# A nanobody against archease from a Nitrososphaerales archaeon

The binder covers a patch of β-strands and adjoining loops on archease, where aromatic side chains lie among charged and polar ones. Every structure and binding effect here is computed, and however plausible, none has been measured.

Target sequence: MSQVRYRMLEHMTDAYIEAYGRDLNEAYSNAAYALTDTVVDIEKVYTEFSKVIEVQGYDLLNLLYNWLEAVLLEMQVEQNVYRAFSTTVSKDDEQWVLRAECFGEKFLAEKHHPKVEVKAVTYHLMEVFQEGNRFVLRFLLDL

Starting nanobody: DVQLVESGGGLVQPGGSLRLSCAASESIAGIKGLAWYRQGPGEQRELVAVIAKSGATYYADSVKGRFTISRDNAKNMVYLLMSNLRPEDTAVYYCNRGENSPWGQGTQVTVSS

In silico complex, binder last:
């Protein structure tokens, strides 16, 4: 299988990421995967429990920002790391809603091997667009 | 400790179907993230599917649309229905509830003509 969830783009000081999906659900799941894999070795994270996260946004960029910030806070504040994300992105009247069942476990440094510290999700260089028959999400993580 | 025992593996032709079963020694009604993993020859164990207590599911991209995870809390069973099997699905399949739970012996699935 040659499907790619995300790739890193060149940037001098921060993590600049491009995540993909055949629909918005897959793209937003892969964005959270990429954020998590920037912070820890996501392939070492197992699915001991799940948690529901729901966020809203007035457009797709705001939704992406709020989603990634929620995932980041899970790692920073709750010390939860997630291996898998079952997301549903929908539009409800004038706003976008993302609901995710996130599968993961408590962070353990000796298991999950922290990589880089991410300070914040930013709007800088953030893009959401469709390229052929896939969605593309670009975002920059302040290190 | 909840013990999980895998069964239902076997030899199957490409395009065929199998249903794997995972029998639990205790109630699974409260278990939040029951999962199937697989490990092919010389490979790391990889996540295949997860089912939450709520019924929400996750599938790896390589199996999405072909595999279905389900749970039967009354029977203390987790299932993986595998259809349209490919040679690359050849692996030992394991069910698990998380790192704190011991791995079982698994069940071998071999897809070969």
């Amino acid at each position: 299988m040659s499907q790619v969830r995300y790739r890193m783009l060149e940037h001098m000081t921060d993590a600049y990421i491009e995540a993909y999906g055949r629909d918005l659900n897959e793209a937003y799941s892969n964005a959270a995967y990429a954020l998590t894999d920037t912070v820890v070795d996501i392939e070492k994270v197992y699915t001991e429990f799940s948690k529901v996260i729901e966020v809203q946004g007035y457009d797709l960029l705001n939704l992406l920002y709020n989603w990634l910030e929620a995932v980041l806070l899970e790692m920073q504040v709750e010390q939860n790391v997630y291996r898998a994300f079952s997301t549903t992105v929908s539009k409800d009247d004038e706003q976008w809603v993302l609901r995710a069942e996130c599968f993961g476990e408590k962070f353990l440094a000796e298991k999950h091997h922290p990589k880089v510290e991410v300070k914040a999700v930013t709007y800088h260089l953030m893009e959401v667009f469709q390229e052929g028959n896939r969605f593309v999400l670009r975002f920059l993580l302040d290190l | 400790d909840v013990q999980l025992v895998e069964s239902g593996g076997g030899l199957v032709q490409p395009g065929g179907s199998l249903r794997l079963s995972c029998a639990a020694s205790e109630s699974i009604a409260g278990i939040k993230g029951l999962a199937w993993y697989r490990q092919g020859p010389g490979e790391q164990r990889e996540l295949v599917a997860v089912i939450a207590k709520s019924g929400a599911t996750y599938y790896a991209d390589s199996v999405k649309g072909r595999f279905t995870i389900s749970r039967d809390n009354a029977k203390n069973m987790v299932y993986l229905l595998m259809s349209n099997l490919r040679p690359e699905d050849t692996a030992v399949y394991y069910c698990n509830r998380g790192e704190n739970s011991p791995w079982g012996q698994g069940t071998q699935v071999t897809v070969s003509s």

Numbering is sequential along each chain, not by an antibody scheme. Residues are the binder's unless called the target's. Each candidate is compared with the parent, the best design so far.

1. Q: K32 in CDR1 rests against target F49. Were the binder to carry K32N, how would it fare? A: Likely better, and K32N is kept. N32 touches target F49 and S50, and the G33 backbone gains a hydrogen bond to target T47, though Y58 leaves target F103. The shorter side chain may let CDR1 settle closer.

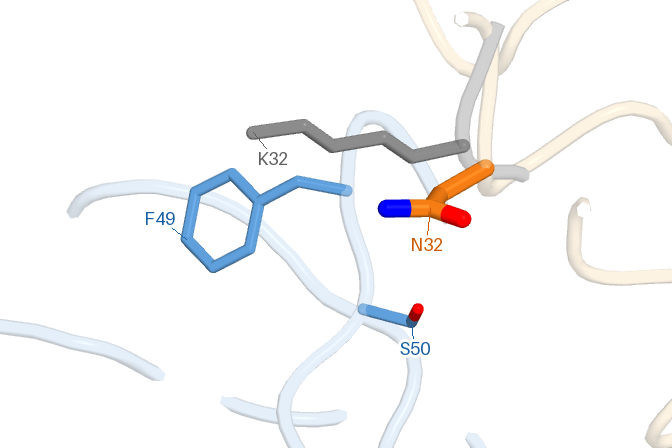
K32N beside target F49 and S50, with the old side chain gray, the new one orange and target residues blue. Dashes in these pictures mark polar contacts in a single prediction; the text counts only contacts that most of the models share.

2. Q: In CDR3, R97 grazes target T47 and E48, and G98 grazes these and Y46. True or false: R97M with G98A would cost binding. A: True, binding is predicted to fall. M97 only brushes target E48, while A98 packs against it. Losing a positive charge near this glutamate, or glycine's flexibility, could be responsible.

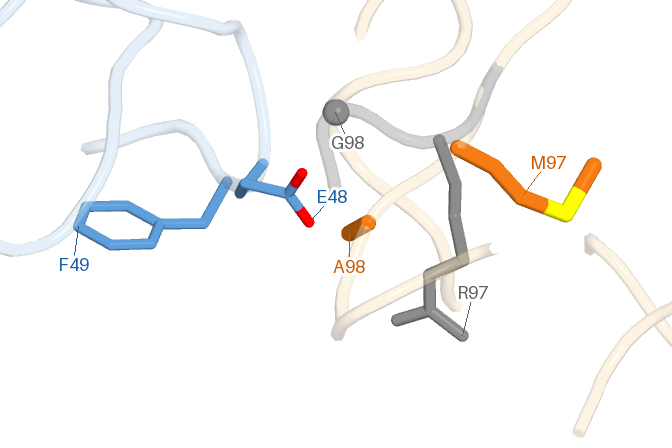
R97M and G98A near target E48 and F49, with the parent overlaid on the new pose.

3. Q: Y58 in CDR2 hydrogen-bonds to target R5 and touches target A84; N100 in CDR3 has no steady contact. Is Y58W with N100R likely to make the binder stickier? A: Yes, likely stickier, and both are kept. W58 gives up the hydrogen bond but covers target A84 and F103, while R100 meets target E48. A broader ring and a complementary charge could each contribute.

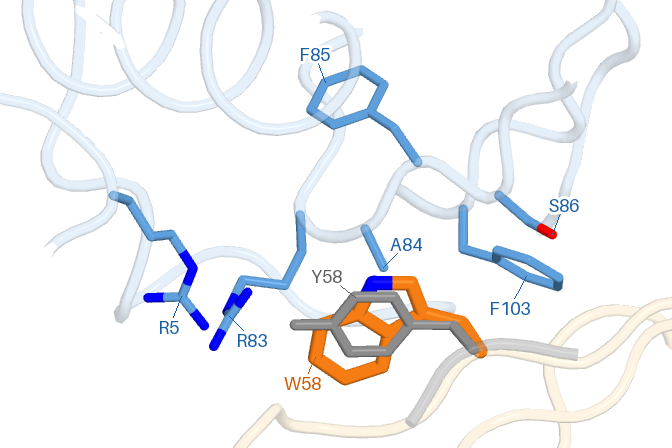
Y58W near target R5, A84 and F103.

4. Q: A35 in CDR1 skims target T47, and V50 in CDR2 sits against target T47 and F103. How would A35V with V50F fare? A: Likely far worse. No reliable bound structure emerges, so contacts cannot explain it, though both substitutions add bulk where room may be scarce.

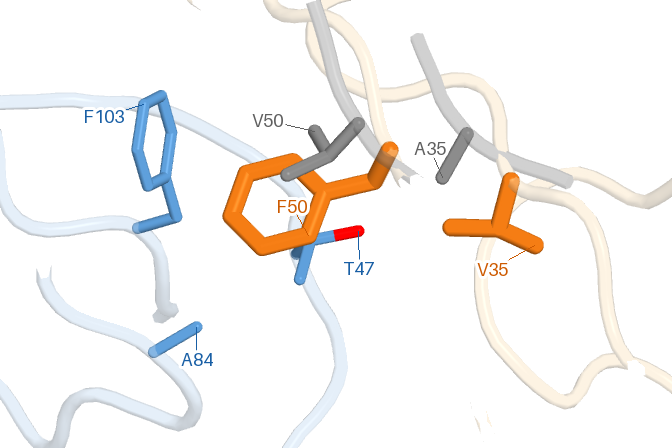
A35V and V50F with target T47, A84 and F103.

5. Q: W58 covers target A84 and F103. True or false: W58D would weaken binding. A: True, in the prediction. D58 touches target A84 and F85 and hydrogen-bonds to the latter's backbone, while framework Y37 gains a bond to target T47. These polar gains apparently cannot replace the large ring.

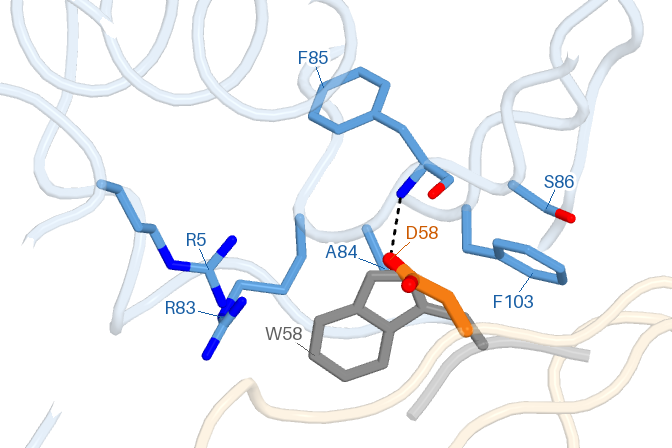
W58D near target A84, F85 and F103.

6. Q: N32 now hydrogen-bonds to target S50, and the G33 backbone to target T47. Is N32H with G33E likely to make the binder stickier? A: No, likely far less sticky. The model finds no dependable pose. A carboxylate near target E48 and F103 may be unwelcome, but the histidine could also be at fault.

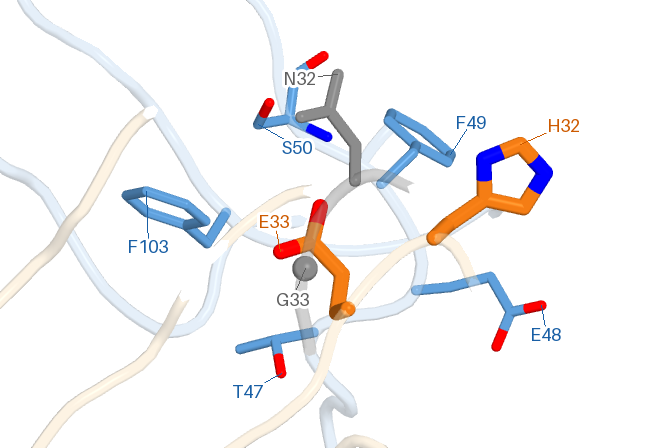
N32H and G33E with target T47, E48, S50 and F103.

7. Q: L34 in CDR1 has no lasting contact, and W58 lies on target A84 and F103. How would the binder fare with L34I and W58Y? A: Likely far worse. I34 makes no contact either. Y58 keeps both partners and bonds to target R5, and Y37 bonds to target T47. These contacts do not explain the drop.

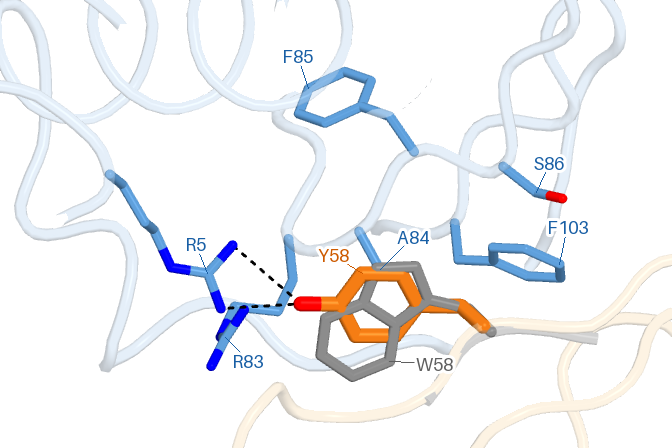
W58Y near target R5, A84 and F103.

8. Q: The G33 backbone bonds to target T47, and S54 in CDR2 to target E101. True or false: G33I with S54L would cost binding. A: True, a loss is predicted. I33 reaches target T47, F49 and F103, but L54 holds nothing. The N32 bond to target S50 goes, as do contacts of framework Y37 and L47 with target Y46 and T47, respectively. These losses may outweigh the new packing.

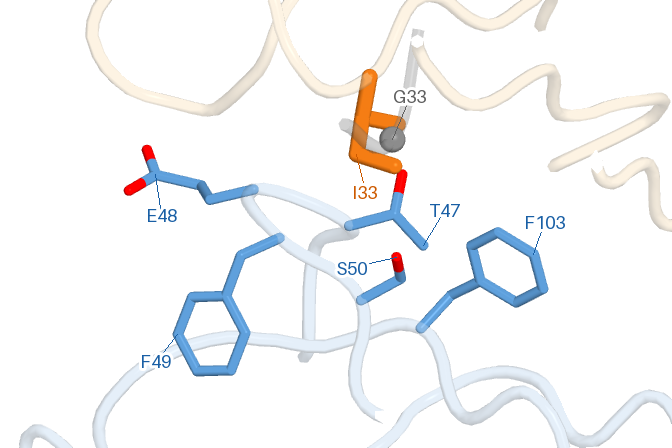
G33I near target T47, F49 and F103.

9. Q: W58 touches target A84 and F103; E99 in CDR3 forms a salt bridge with target K111 and lies near the like-charged target E105. Is W58Y with E99P likely to make the binder stickier? A: No, likely far less sticky. Y58 bonds to target R5 but leaves F103, and P99 touches target E48 and E105. The smaller ring, lost salt bridge or stiffer loop could each hurt.

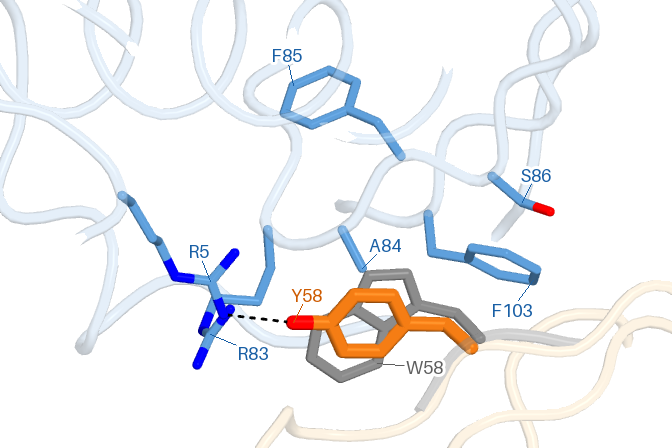
W58Y beside target R5, A84 and F103.

10. Q: G33 bonds to target T47 through its backbone, and A56 in CDR2 leans on target E101. Were the binder to carry G33F and A56N, how would it fare? A: Likely far better, and both are kept. F33 spreads over target T47, E48, F49, S50 and F103, and N56 hydrogen-bonds to target E101. Y37 bonds to target T47, W58 reaches target R83, and E99 pairs backbones with target E48. N32 loses its bond, and L47 and V50 lose some packing. The ring plausibly fills empty space, but the two substitutions cannot be separated.

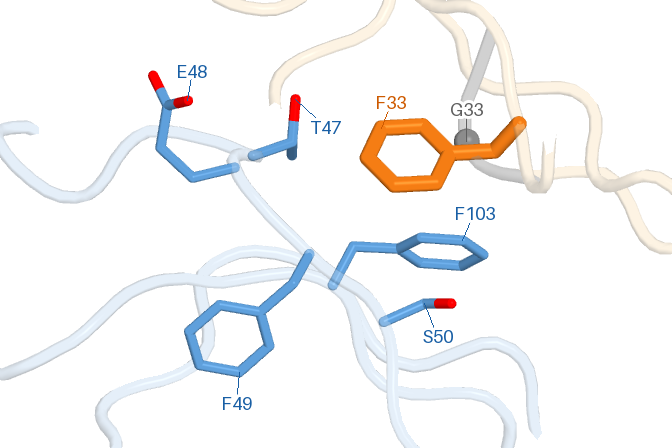
G33F near target T47, F49 and F103, with the parent overlaid on the new pose.

11. Q: F33 spans target T47 to S50 and F103, while G98 skims target T47 and E48. True or false: F33L with G98Y would cost binding. A: True, a large loss is predicted, with no trustworthy pose. Leucine may cover too little surface, or tyrosine may crowd CDR3.

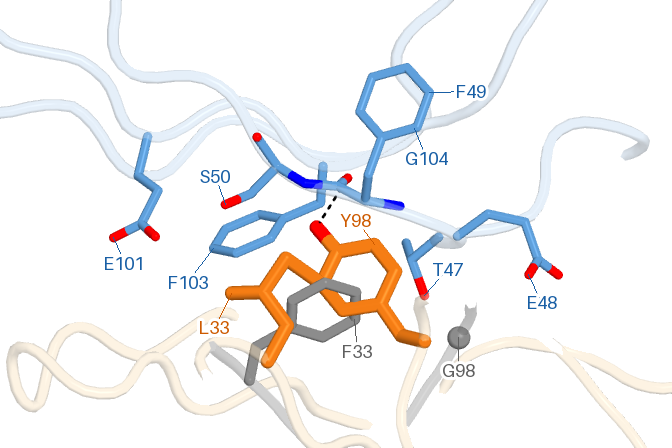
F33L and G98Y with target T47, E48, F49 and F103.

12. Q: I31 in CDR1 has no steady contact. Is I31L likely to make the binder stickier? A: No, likely unchanged, so the parent stays. L31 also stays clear of the target, which probably makes this swap of isomers harmless.

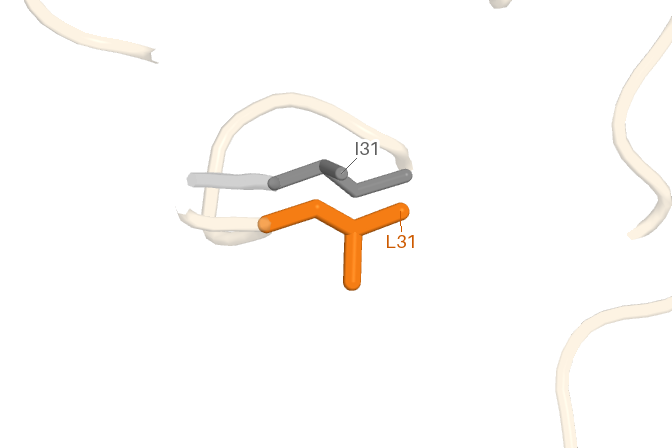
I31L, with no target residue near enough to draw.

13. Q: W58 now rests on target R83 and A84. How would W58Y alone fare? A: Likely far worse. Y58 turns up elsewhere, bonding to target E69 and touching target L73. This isolated substitution suggests that tryptophan's larger ring helps hold the binder in place.

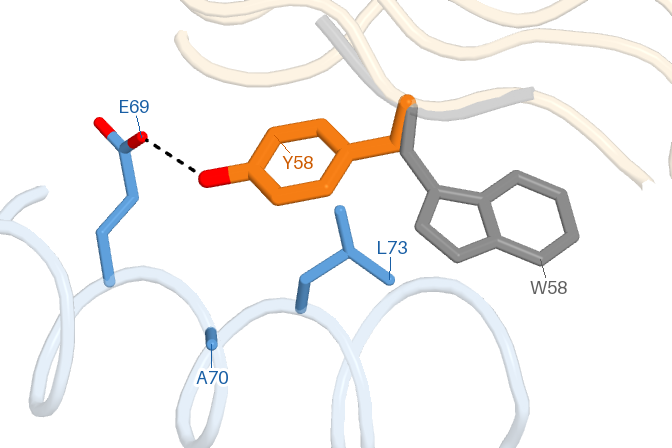
W58Y near target E69, A70 and L73, with the parent overlaid on the new pose.

14. Q: S54 bonds to target E101, and G98 brushes target T47 and E48. True or false: S54Y with G98R would weaken binding. A: True, and the predicted loss is large. With no credible pose the cause is uncertain, though both substitutions replace small residues with bulky ones.

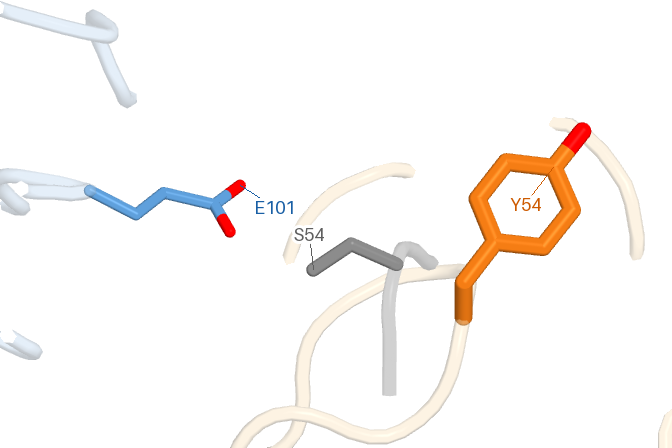
S54Y near target E101, with the candidate overlaid on the parent's pose.

15. Q: A35 and G98 both graze target T47, and G98 also target E48. Is A35T with G98Y likely to make the binder stickier? A: No, likely far less sticky. The binder docks differently, with T35 just reaching target V77 and Y98 target Q76. The original arrangement may lack room for one or both.

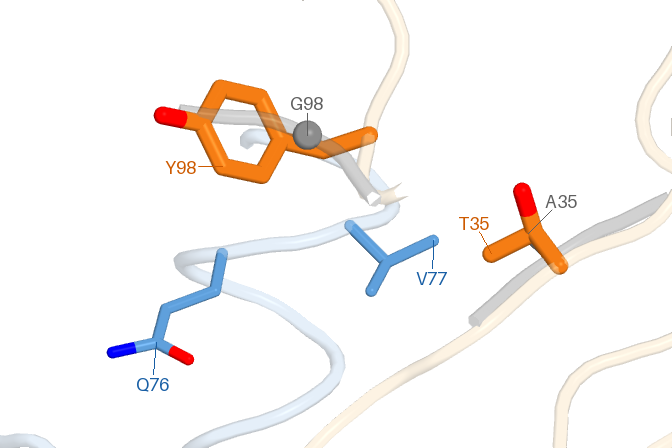
A35T and G98Y near target Q76 and V77, with the parent overlaid on the new pose.

16. Q: F33 lies across target T47 to S50 and F103, and G98 lightly touches target T47 and E48. How would F33L with G98I fare? A: Likely far worse, with no convincing pose. Every replacement of G98 accompanies a predicted loss, hinting that glycine matters, but none is tested alone.

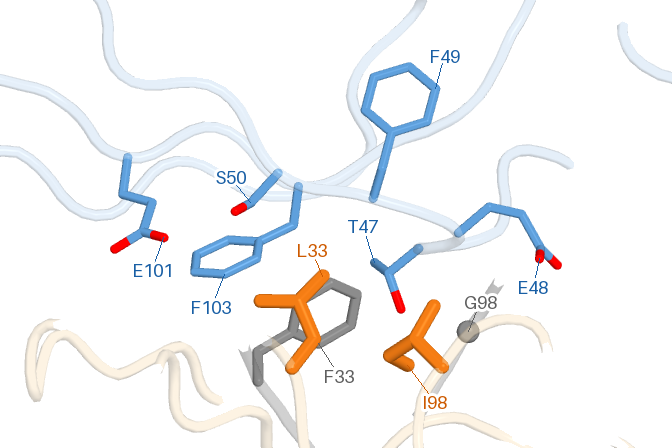
F33L and G98I with target T47, E48, F49 and F103.

17. Q: The R100 backbone hydrogen-bonds to target E48. True or false: R100Y would cost binding. A: True, a large loss is predicted. The pose changes, placing Y100 against target Q79 and F107. Tyrosine could make the same backbone bond, so arginine's charge or shape probably helps seat CDR3.

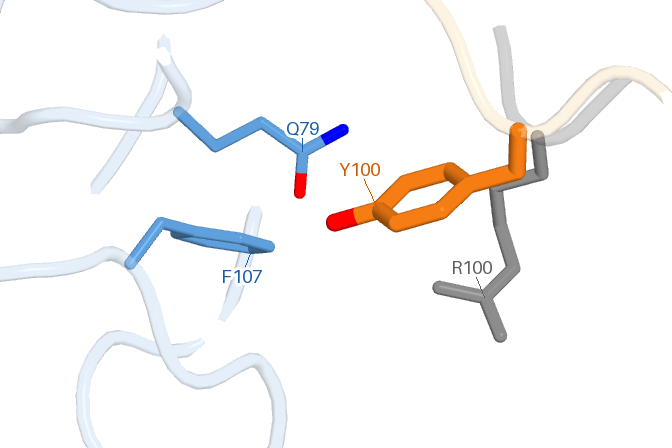
R100Y near target Q79 and F107, with the parent overlaid on the new pose.

The best design is candidate 10, carrying K32N, G33F, A56N, Y58W and N100R. It has a confidently modelled interface and is predicted to bind far better than the start.

Final nanobody: DVQLVESGGGLVQPGGSLRLSCAASESIAGINFLAWYRQGPGEQRELVAVIAKSGNTWYADSVKGRFTISRDNAKNMVYLLMSNLRPEDTAVYYCNRGERSPWGQGTQVTVSS

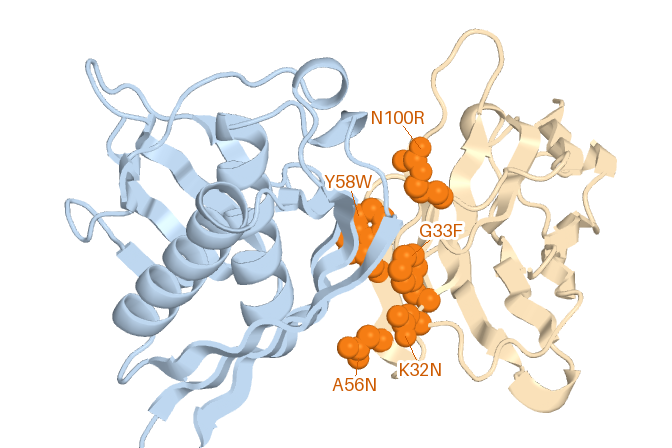
The final complex, with the target pale blue, the binder pale orange and side chains that differ from the start as orange spheres.

What does this target want? The predictions favor aromatic cover from the binder: phenylalanine at 33 over target T47 to S50 and F103, and tryptophan at 58 on target R83 and A84. They favor asparagine over lysine at 32, small hydrogen-bonding residues at 54 and 56 facing target E101, and arginine at 100, with the backbone of 99 and 100 bonded to target E48. Support comes from Y37 and W103 at target Y46, V50 and A52 on target F103, and the T57 backbone at target S86. Framework D61 and K64 form salt bridges with target R5 and E26, respectively.

The predictions argue most directly against tyrosine or aspartate at 58 and tyrosine at 100. Leucine or glutamate at 33, proline at 99 and added bulk at 35, 50, 54 or 98 also look best avoided, although that evidence comes only from paired substitutions.